The target is cell wall mannoprotein 1 from Pleosporales.

Target sequence: MLFSRFVILPSIALAASLPRDILPTGQTVRQDVINIHNAVLALDATINSYQGVPLPTSLVEGTPVLLGVAEIHRVNRAGFRHALAASPFTVEDSRDVIDAVVDTVNVSIPKSTQDLKAKVDAFKQGGLVPVVIASLTLLLSDHDTFSAATLLKIDQGVGPEKTKEGEDAVANIHNAIADTIKFYAANIV

Starting minibinder: EEDEDEDEDEEEEFEEEEEEDEEEFEEFQRAFRKHMSAVKKLSEKLKGSGSSSSSLQRLLLIWVRAFLMLQLKFLRRFLRRNLREERRRR

A model of the two together, with the target as the first chain:
């Protein structure tokens, strides 16, 4: 607010020498992808340990699940804001970001959604199906917004084959989450 | 439509939003731990009194429902913030 009437041309030249060194880059976003991947791995471990015993133990057992969802949300939104603030990525950074997506989250997220489906009876018994659906709905929004912002920054000089690889990974992750929402919605009871 | 100092406002807004997310995450964790503590205390009370009391079981179910609603409240709050941010940047 205090800077809303800032004189643009002289201030931009002065600001260009200072704030450009602070702005996120494609390597920042690459690290954001890795951070999301690690949070997904941690949540998947928690999902695999969930047994879904009757109340009240089911609430205690479910606590790490919800905290893991919140952590993925937090790191995803940091990545989204970094992608929005970044200048268009270099060709090398664009390649690195796509490779990170393919090699990390496009492996861990489909794996974790498969594991979550395998645990549907446990989450039903624990009374957490609505929480799982709400969590996946949040995380789908996180994925869709982050991936869209990231793809806008990708340099097309990576070529159409690499571009398609990135777009296919984004679609695969989206479908893994969306299909799992549909799966759990059929199990609301 | 556009303002030449938009980039500087955007950078400051970016840092402020990141701080808000961390504070919101901490608030979520505190509220969650508080409810877990209450559930654990009530569960221990049921175990110690021998579940002879249907009123204690009903009280536990009330707390369980409140806890579920707290979880849904925070997840929906996070989602609404996502949607608000997306509208603002379009």
């Amino acid at each position: 607010m205090l800077f809303s009437r800032f004189v643009i041309l002289p201030s931009i030249a002065l600001a260009a020498s200072l704030p450009r060194d602070i702005l996120p880059t494609g390597q920042t976003v690459r690290q954001d992808v890795i951070n999301i991947h690690n949070a997904v791995l941690a949540l998947d471990a928690t999902i695999n340990s969930y047994q879904g015993v009757p109340l009240p133990t089911s609430l205690v057992e479910g606590t790490p699940v919800l905290l893991g969802v919140a952590e993925i949300h937090r790191v995803n939104r940091a990545g989204f804001r970094h992608a929005l603030a970044a200048s268009p990525f270099t060709v090398e950074d664009s390649r690195d970001v796509i490779d990170a997506v393919v090699d990390t989250v496009n492996v861990s997220i489909p794996k974790s959604t498969q594991d979550l489906k395998a645990k549907v009876d446990a989450f039903k018994q624990g009374g957490l199906v609505p929480v799982v659906i709400a969590s996946l709905t949040l995380l789908l929004s996180d994925h869709d917004t982050f991936s869209a912002a990231t793809l806008l920054k990708i340099d097309q000089g990576v070529g159409p084959e690499k571009t398609k690889e990135g777009e296919d990974a984004v679609a695969n992750i989206h479908n893994a989450i969306a299909d799992t929402i549909k799966f759990y919605a059929a199990n609301i009871v | 439509e556009e303002d030449e100092d938009e980039d500087e406002d955007e950078e400051e807004e970016f840092e402020e939003e990141e701080e808000e997310d961390e504070e919101e995450f901490e608030e979520f964790q505190r509220a969650f731990r508080k409810h877990m503590s209450a559930v654990k205390k009530l569960s221990e009370k049921l175990k110690g009194s021998g579940s002879s009391s249907s009123s204690l079981q009903r009280l536990l179910l009330i707390w369980v429902r409140a806890f579920l609603m707290l979880q849904l409240k925070f997840l929906r709050r996070f989602l609404r913030r996502n949607l608000r941010e997306e509208r603002r940047r379009r």

All structures and binding outcomes here are computed predictions, not measurements.

Round 1. Should we worry about F14L and F67Y? Binder Phe14, in helix 1, rests against target Arg81 and His82, and binder Phe67, in helix 2, against target Leu59.

Result: No, they should enhance predicted binding, and the variant becomes the baseline, the design that later edits start from and are judged against. Leu14 makes no steady contact, while Tyr67 keeps Leu59 and adds packing and a hydrogen bond with target Thr63. The added hydroxyl plausibly helps, though neither edit is tested alone.

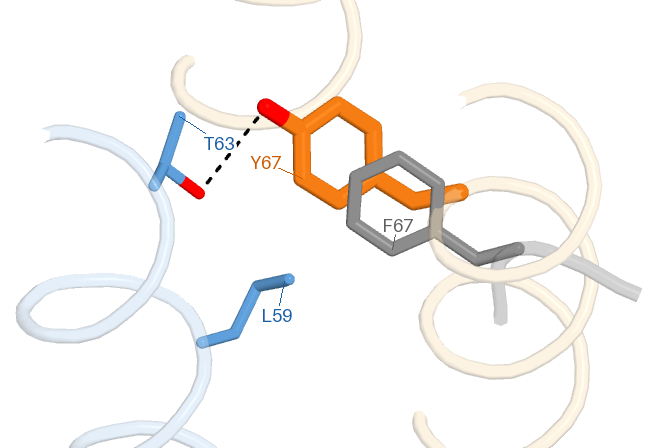
F67Y beside target Leu59 and Thr63, with the old side chain gray, the new one orange and target residues blue. Only one of the repeated predictions is pictured each time, with dashes for its possible hydrogen bonds; the discussion ignores those that don't recur across predictions.

Round 2. Does N82E do anything to binding? Binder Asn82, in helix 2, hydrogen-bonds to target Arg77, Ser141 and Asp142.

Result: Yes, it greatly weakens predicted binding, and the baseline stays. The variant cannot be placed reliably on the target. Glutamate is longer, lacks asparagine's hydrogen-bond donor and would bring negative charge toward Asp142, which probably repels it.

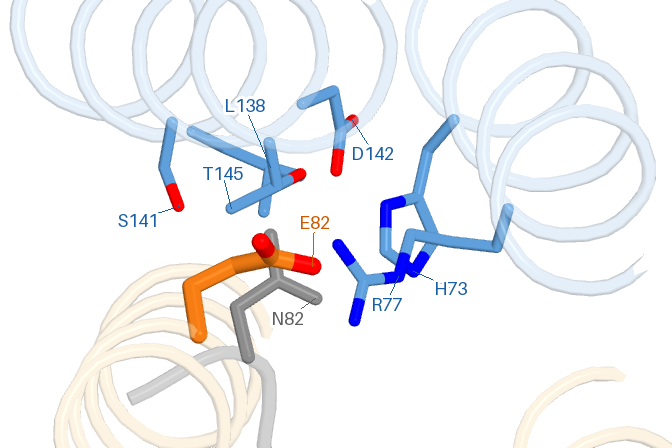
N82E laid onto the baseline pose, near target Arg77, Ser141 and Asp142.

Round 3. Is the V64D variant predicted to be the better binder? Binder Val64, in helix 2, touches target Leu59.

Result: No, it is predicted to be far worse and is dropped. No dependable bound arrangement emerges. Burying aspartate against leucine likely strips water from its charge without offering a partner in return.

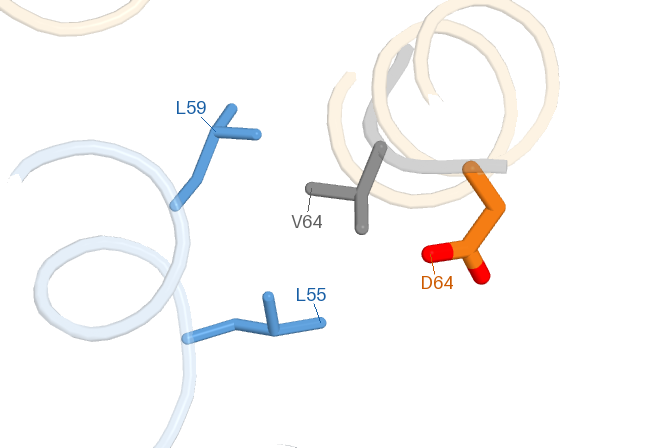
V64D laid onto the baseline pose, near target Leu55 and Leu59.

Round 4. Are E11I and E86S harmful or helpful? Binder Glu11, in helix 1, has no steady contact, and binder Glu86, in helix 2, lies against target Thr145.

Result: Helpful, the prediction says, and both join the baseline. Ile11 nestles against the target loop at Asp21, Ile22 and Leu23, while Ser86 only grazes Thr145. Binder Asp7 and Glu10 also reach Leu23. Nonpolar packing on this loop may explain the pair's gain.

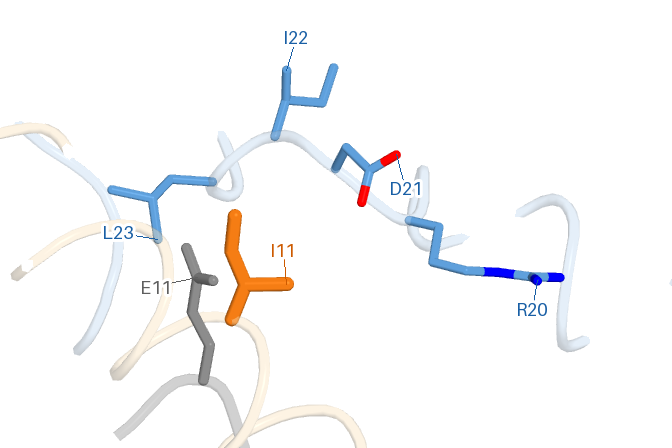
E11I near target Asp21, Ile22 and Leu23, with the old binder laid onto the new pose.

Round 5. What is the call on S54K with N82E: keep, cut or indifferent? Binder Ser54, in helix 2, has no steady contact, while Asn82 hydrogen-bonds to the polar patch around target Asp142.

Result: Cut; predicted binding worsens sharply, with no trustworthy placement. N82E did this alone, so we learn little about Lys54.

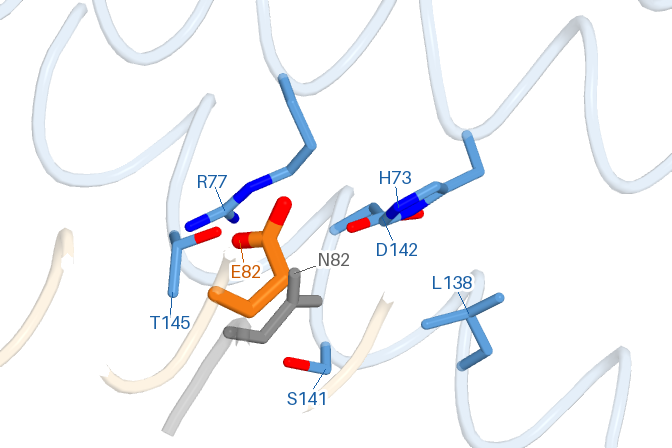
N82E laid onto the baseline pose, among target Arg77, Ser141, Asp142 and Thr145.

Round 6. Should we worry about V64E and R81H? Binder Val64 touches target Leu59, and the binder's Arg81, in helix 2, sits near the like charge of the target's Arg81.

Result: Yes, binding is predicted to worsen greatly, and neither edit stays. The bound geometry is uncertain. As with V64D, an acid facing Leu59 is a likely cause, though His81 may contribute.

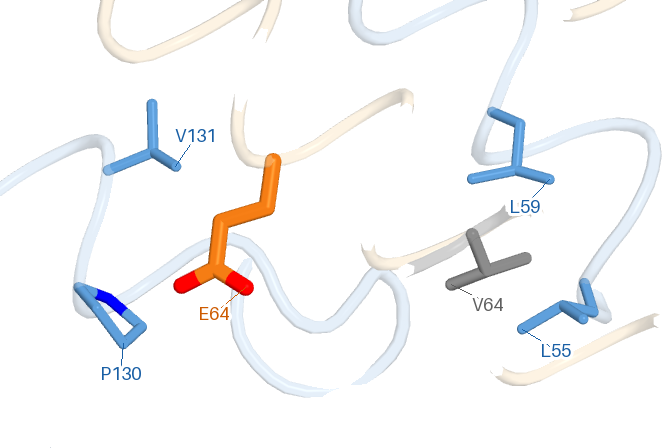
V64E laid onto the baseline pose, near target Leu55, Leu59 and Val131.

Round 7. Does E10Y affect binding at all? Binder Glu10, in helix 1, contacts target Leu23 and Ala85.

Result: Yes, it weakens predicted binding, so the baseline holds. Tyr10 only brushes target Leu84 and Ala85, and the binder shifts. Its Ile11 loses target Asp21 and Ile22, and its Leu14 loses target Pro24. Accommodating the bulky ring seems to pull helix 1 away from the loop.

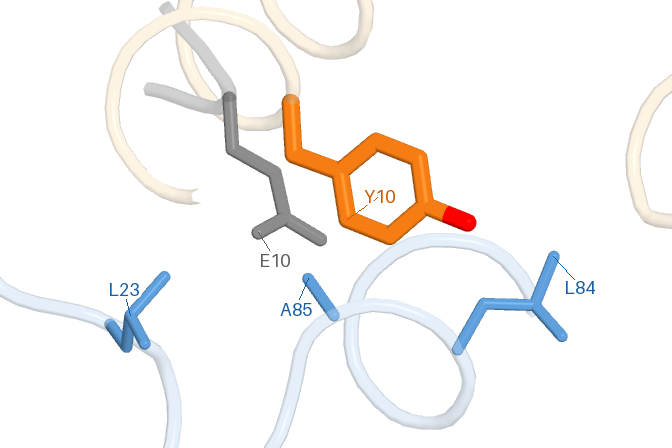
E10Y with target Leu23, Leu84 and Ala85.

Round 8. Do D7L, V39I and R89I make a better predicted binder? In helix 1, binder Asp7 touches target Leu23 and binder Val39 has no steady partner. Binder Arg89, at the end of helix 2, touches target Leu84.

Result: Yes, predicted better, and all three enter the baseline. Leu7 keeps Leu23, and Ile39 lightly meets target Pro56, Leu59 and Val60. Ile89 settles against target Phe80, Thr145 and Ala148. These largely nonpolar surfaces probably suit the new hydrocarbon side chains, but the credit cannot be divided.

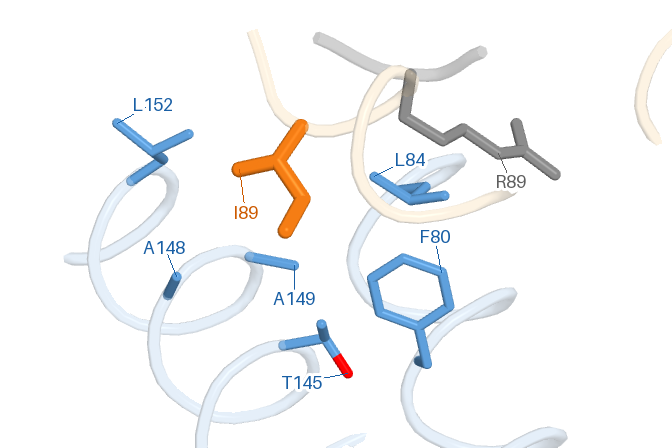
R89I near target Phe80, Leu84, Thr145 and Ala148, with the old binder laid onto the new pose.

Round 9. Are E22D and Q71R harmful or helpful? Binder Glu22, in helix 1, has no steady contact, and binder Gln71, in helix 2, lies against target Leu66.

Result: Very harmful, by the prediction, and both are discarded. There is no reliable complex to inspect. Arginine's long, charged side chain may fit poorly beside Leu66, although Asp22 cannot be cleared.

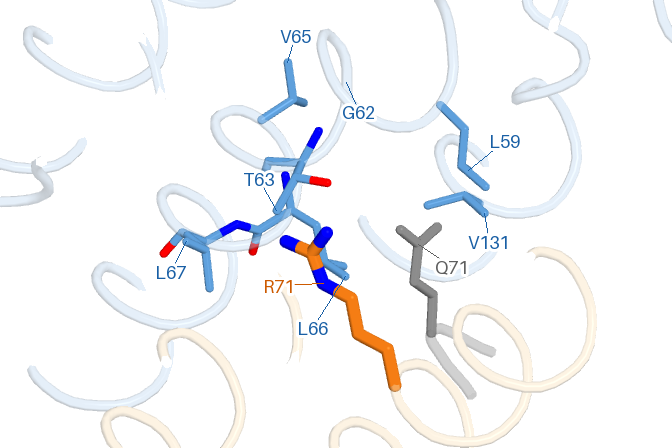
Q71R laid onto the baseline pose, near target Thr63, Leu66 and Val131.

Round 10. Keep, cut or indifferent for E10I, F78H and N82H? Binder Glu10 grazes target Leu23 and Ala85. Binder Phe78, in helix 2, presses on target His73 and Leu138, while Asn82 touches target Arg77 and hydrogen-bonds to Ser141 and Asp142.

Result: Cut; computed binding falls steeply, and the binder finds no convincing position. The histidines may disturb both nonpolar packing and hydrogen-bond geometry, but no edit is isolated.

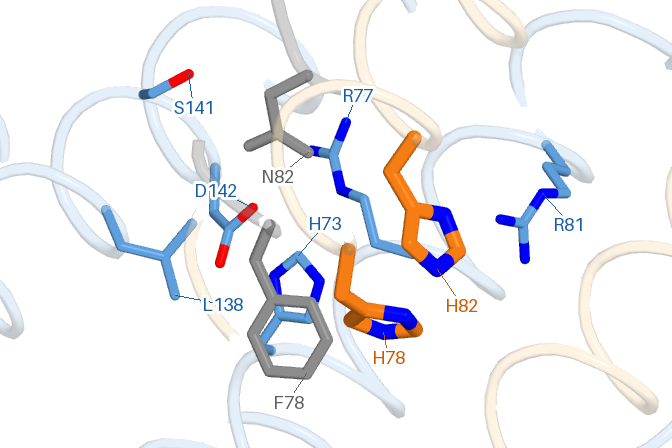
N82H and F78H laid onto the baseline pose, near target His73, Leu138, Ser141 and Asp142.

Round 11. Should we worry about R81H and I89L? Binder Arg81 just reaches target Arg81, and binder Ile89 sits against target Phe80, Thr145 and Ala148.

Result: Yes, binding is predicted to worsen greatly, and the baseline stays. With no reliable placement, contacts cannot explain the loss. R81H has appeared in two poor variants but never alone, so leucine's different branching could also matter.

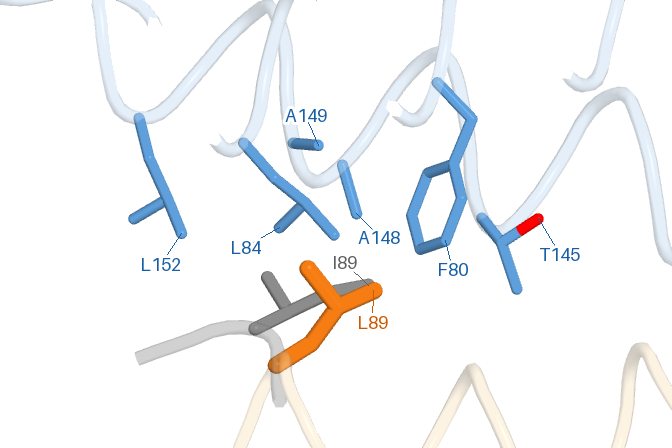
I89L with target Phe80, Thr145 and Ala148.

Round 12. Does Q71I do anything to binding? Binder Gln71 rests on target Leu66.

Result: Yes, it strengthens predicted binding and joins the baseline. Ile71 still touches Leu66, which presumably prefers a hydrocarbon neighbour to an amide or arginine's charge. Elsewhere, binder Asp21 and Glu22 gain salt bridges to target Arg77 and Arg74 respectively, while binder Glu17 loses its bridge to target Arg81.

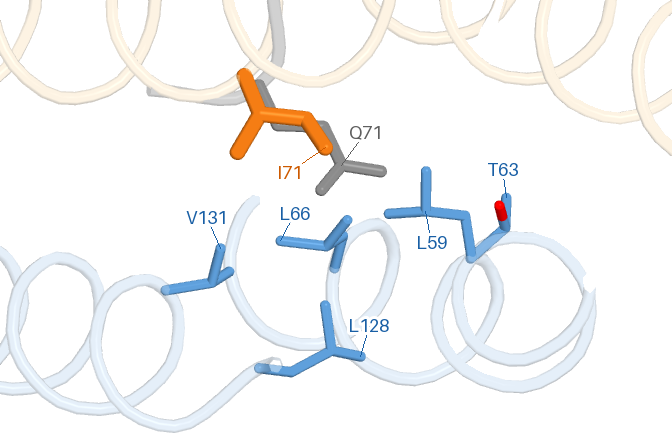
Q71I with target Thr63, Leu66 and Val131.

Round 13. Is the variant with E17W, F32K and I89N predicted to bind better? In helix 1, binder Glu17 touches target Arg81, and binder Phe32 covers target Leu66 and Leu67. Binder Ile89 now contacts target Phe80, Thr145, Ala148, Ala149 and Leu152.

Result: No, predicted far worse, so it is dropped. Trp17 meets target Arg81 and Leu84, Lys32 trades Leu66 for target Thr63, and Asn89 touches only Leu84. Binder Ile11 also loses much of its loop contact. Putting polar side chains on two nonpolar patches is the likely cost.

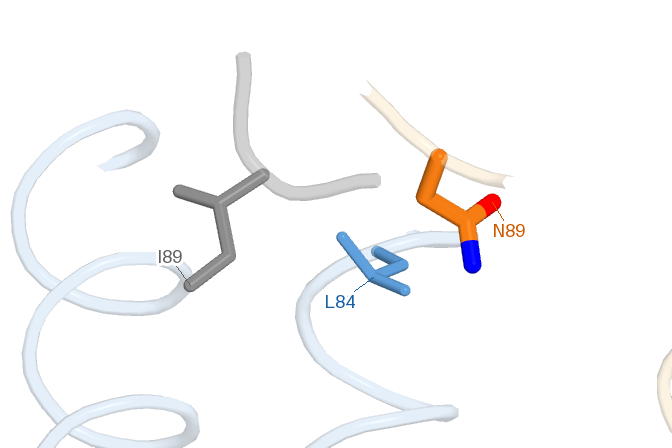
I89N near target Leu84, with the old binder laid onto the new pose.

Round 14. Are E22K and F28E harmful or helpful? Binder Glu22 forms a salt bridge with target Arg74. Binder Phe28, in helix 1, has no steady contact in the baseline.

Result: Very harmful to predicted binding, and neither is kept. Neither new residue holds a target contact, and the bridge from binder Asp21 to target Arg77 also goes, although others form to target Arg81. Arg74 may repel Lys22, and losing Phe28 might unsettle the binder's own packing.

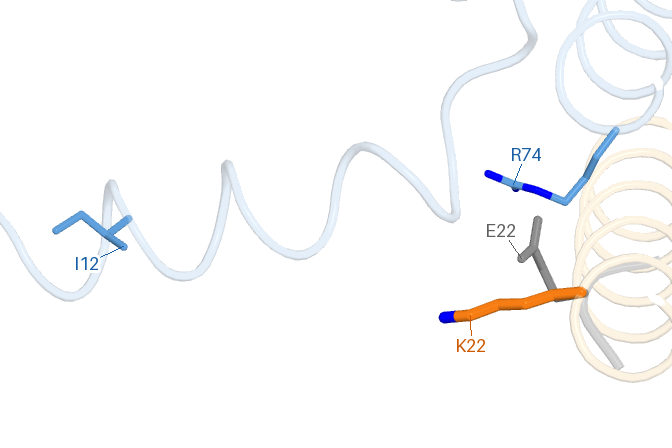
E22K with target Ile12 and Arg74.

Round 15. Keep, cut or indifferent for E22Y with N82E? Binder Glu22 pairs with target Arg74, and binder Asn82 hydrogen-bonds to target Ser141 and Asp142.

Result: Cut; modelled binding is much worse, and the placement is again unreliable. Tyrosine cannot make the salt bridge, but N82E is probably sufficient, given round 2.

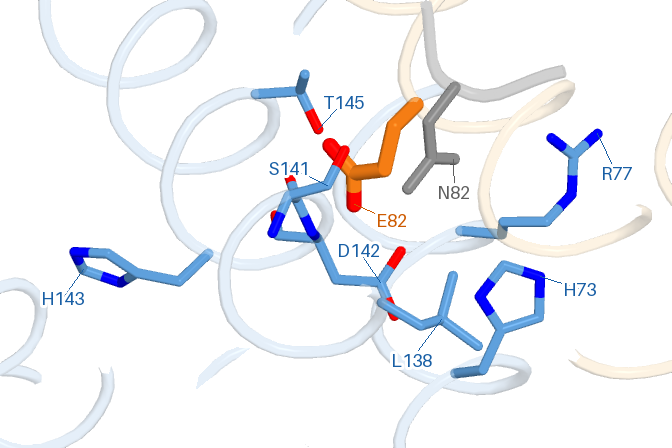
N82E laid onto the baseline pose, near target Ser141, Asp142 and His143.

Round 16. Should we worry about E17D, Q57K and Y67H? Binder Glu17 touches target Arg81, and binder Gln57, in helix 2, has no steady contact. Binder Tyr67 lies on target Leu59 and hydrogen-bonds to Thr63.

Result: Yes, binding is predicted to worsen greatly, and the baseline stands. Asp17 scarcely reaches Arg81, Lys57 finds no partner, and His67 keeps Leu59 but lacks the hydrogen bond. Binder Ile11 also loses the target loop. The shorter side chains at 17 and 67 may lack the necessary reach.

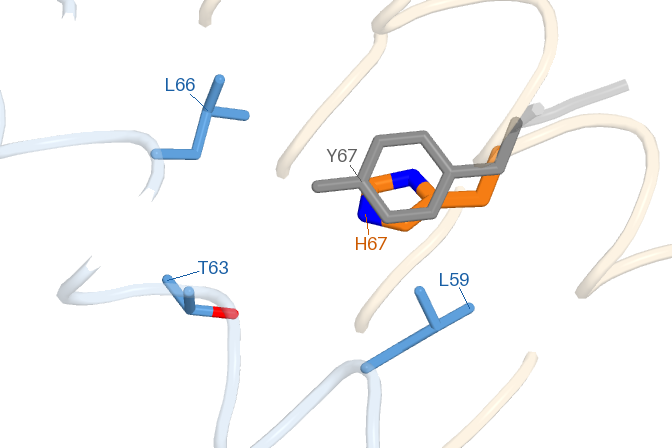
Y67H with target Leu59, Thr63 and Leu66.

The best design is the round 12 baseline, carrying D7L, E11I, F14L, V39I, F67Y, Q71I, E86S and R89I. It is predicted to bind far better than the start, with a confidently modelled interface.

Final sequence: EEDEDELEDEIEELEEEEEEDEEEFEEFQRAFRKHMSAIKKLSEKLKGSGSSSSSLQRLLLIWVRAYLMLILKFLRRFLRRNLRESRRIR

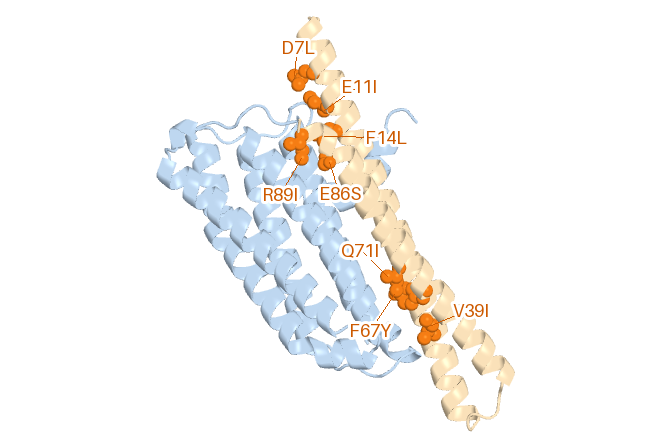
The final complex, with the target pale blue, the binder pale orange and side chains that differ from the start as orange spheres.

The predictions favor nonpolar binder side chains at several sites: Leu7 and Ile11 on the loop around target Leu23, Ile39 and Val64 by target Leu59, Phe32 and Ile71 on target Leu66, Phe78 on target Leu138, and Ile89 by target Phe80 and Ala148. Among these they favor well-matched polar groups: a tyrosine at 67 that reaches target Thr63, a neutral asparagine at 82 for target Ser141 and Asp142, and acids at 21 and 22 facing target Arg77 and Arg74. Single edits support the choices at 64, 71 and 82, while the others rest on combined edits and modelled contacts.

In the binder, the predictions argue against acids at 64 or 82 and tyrosine at 10. Less certainly, they disfavor positive charge at 22, 32 or 71, histidine at 67, 78, 81 or 82, and replacing Phe28 or Ile89.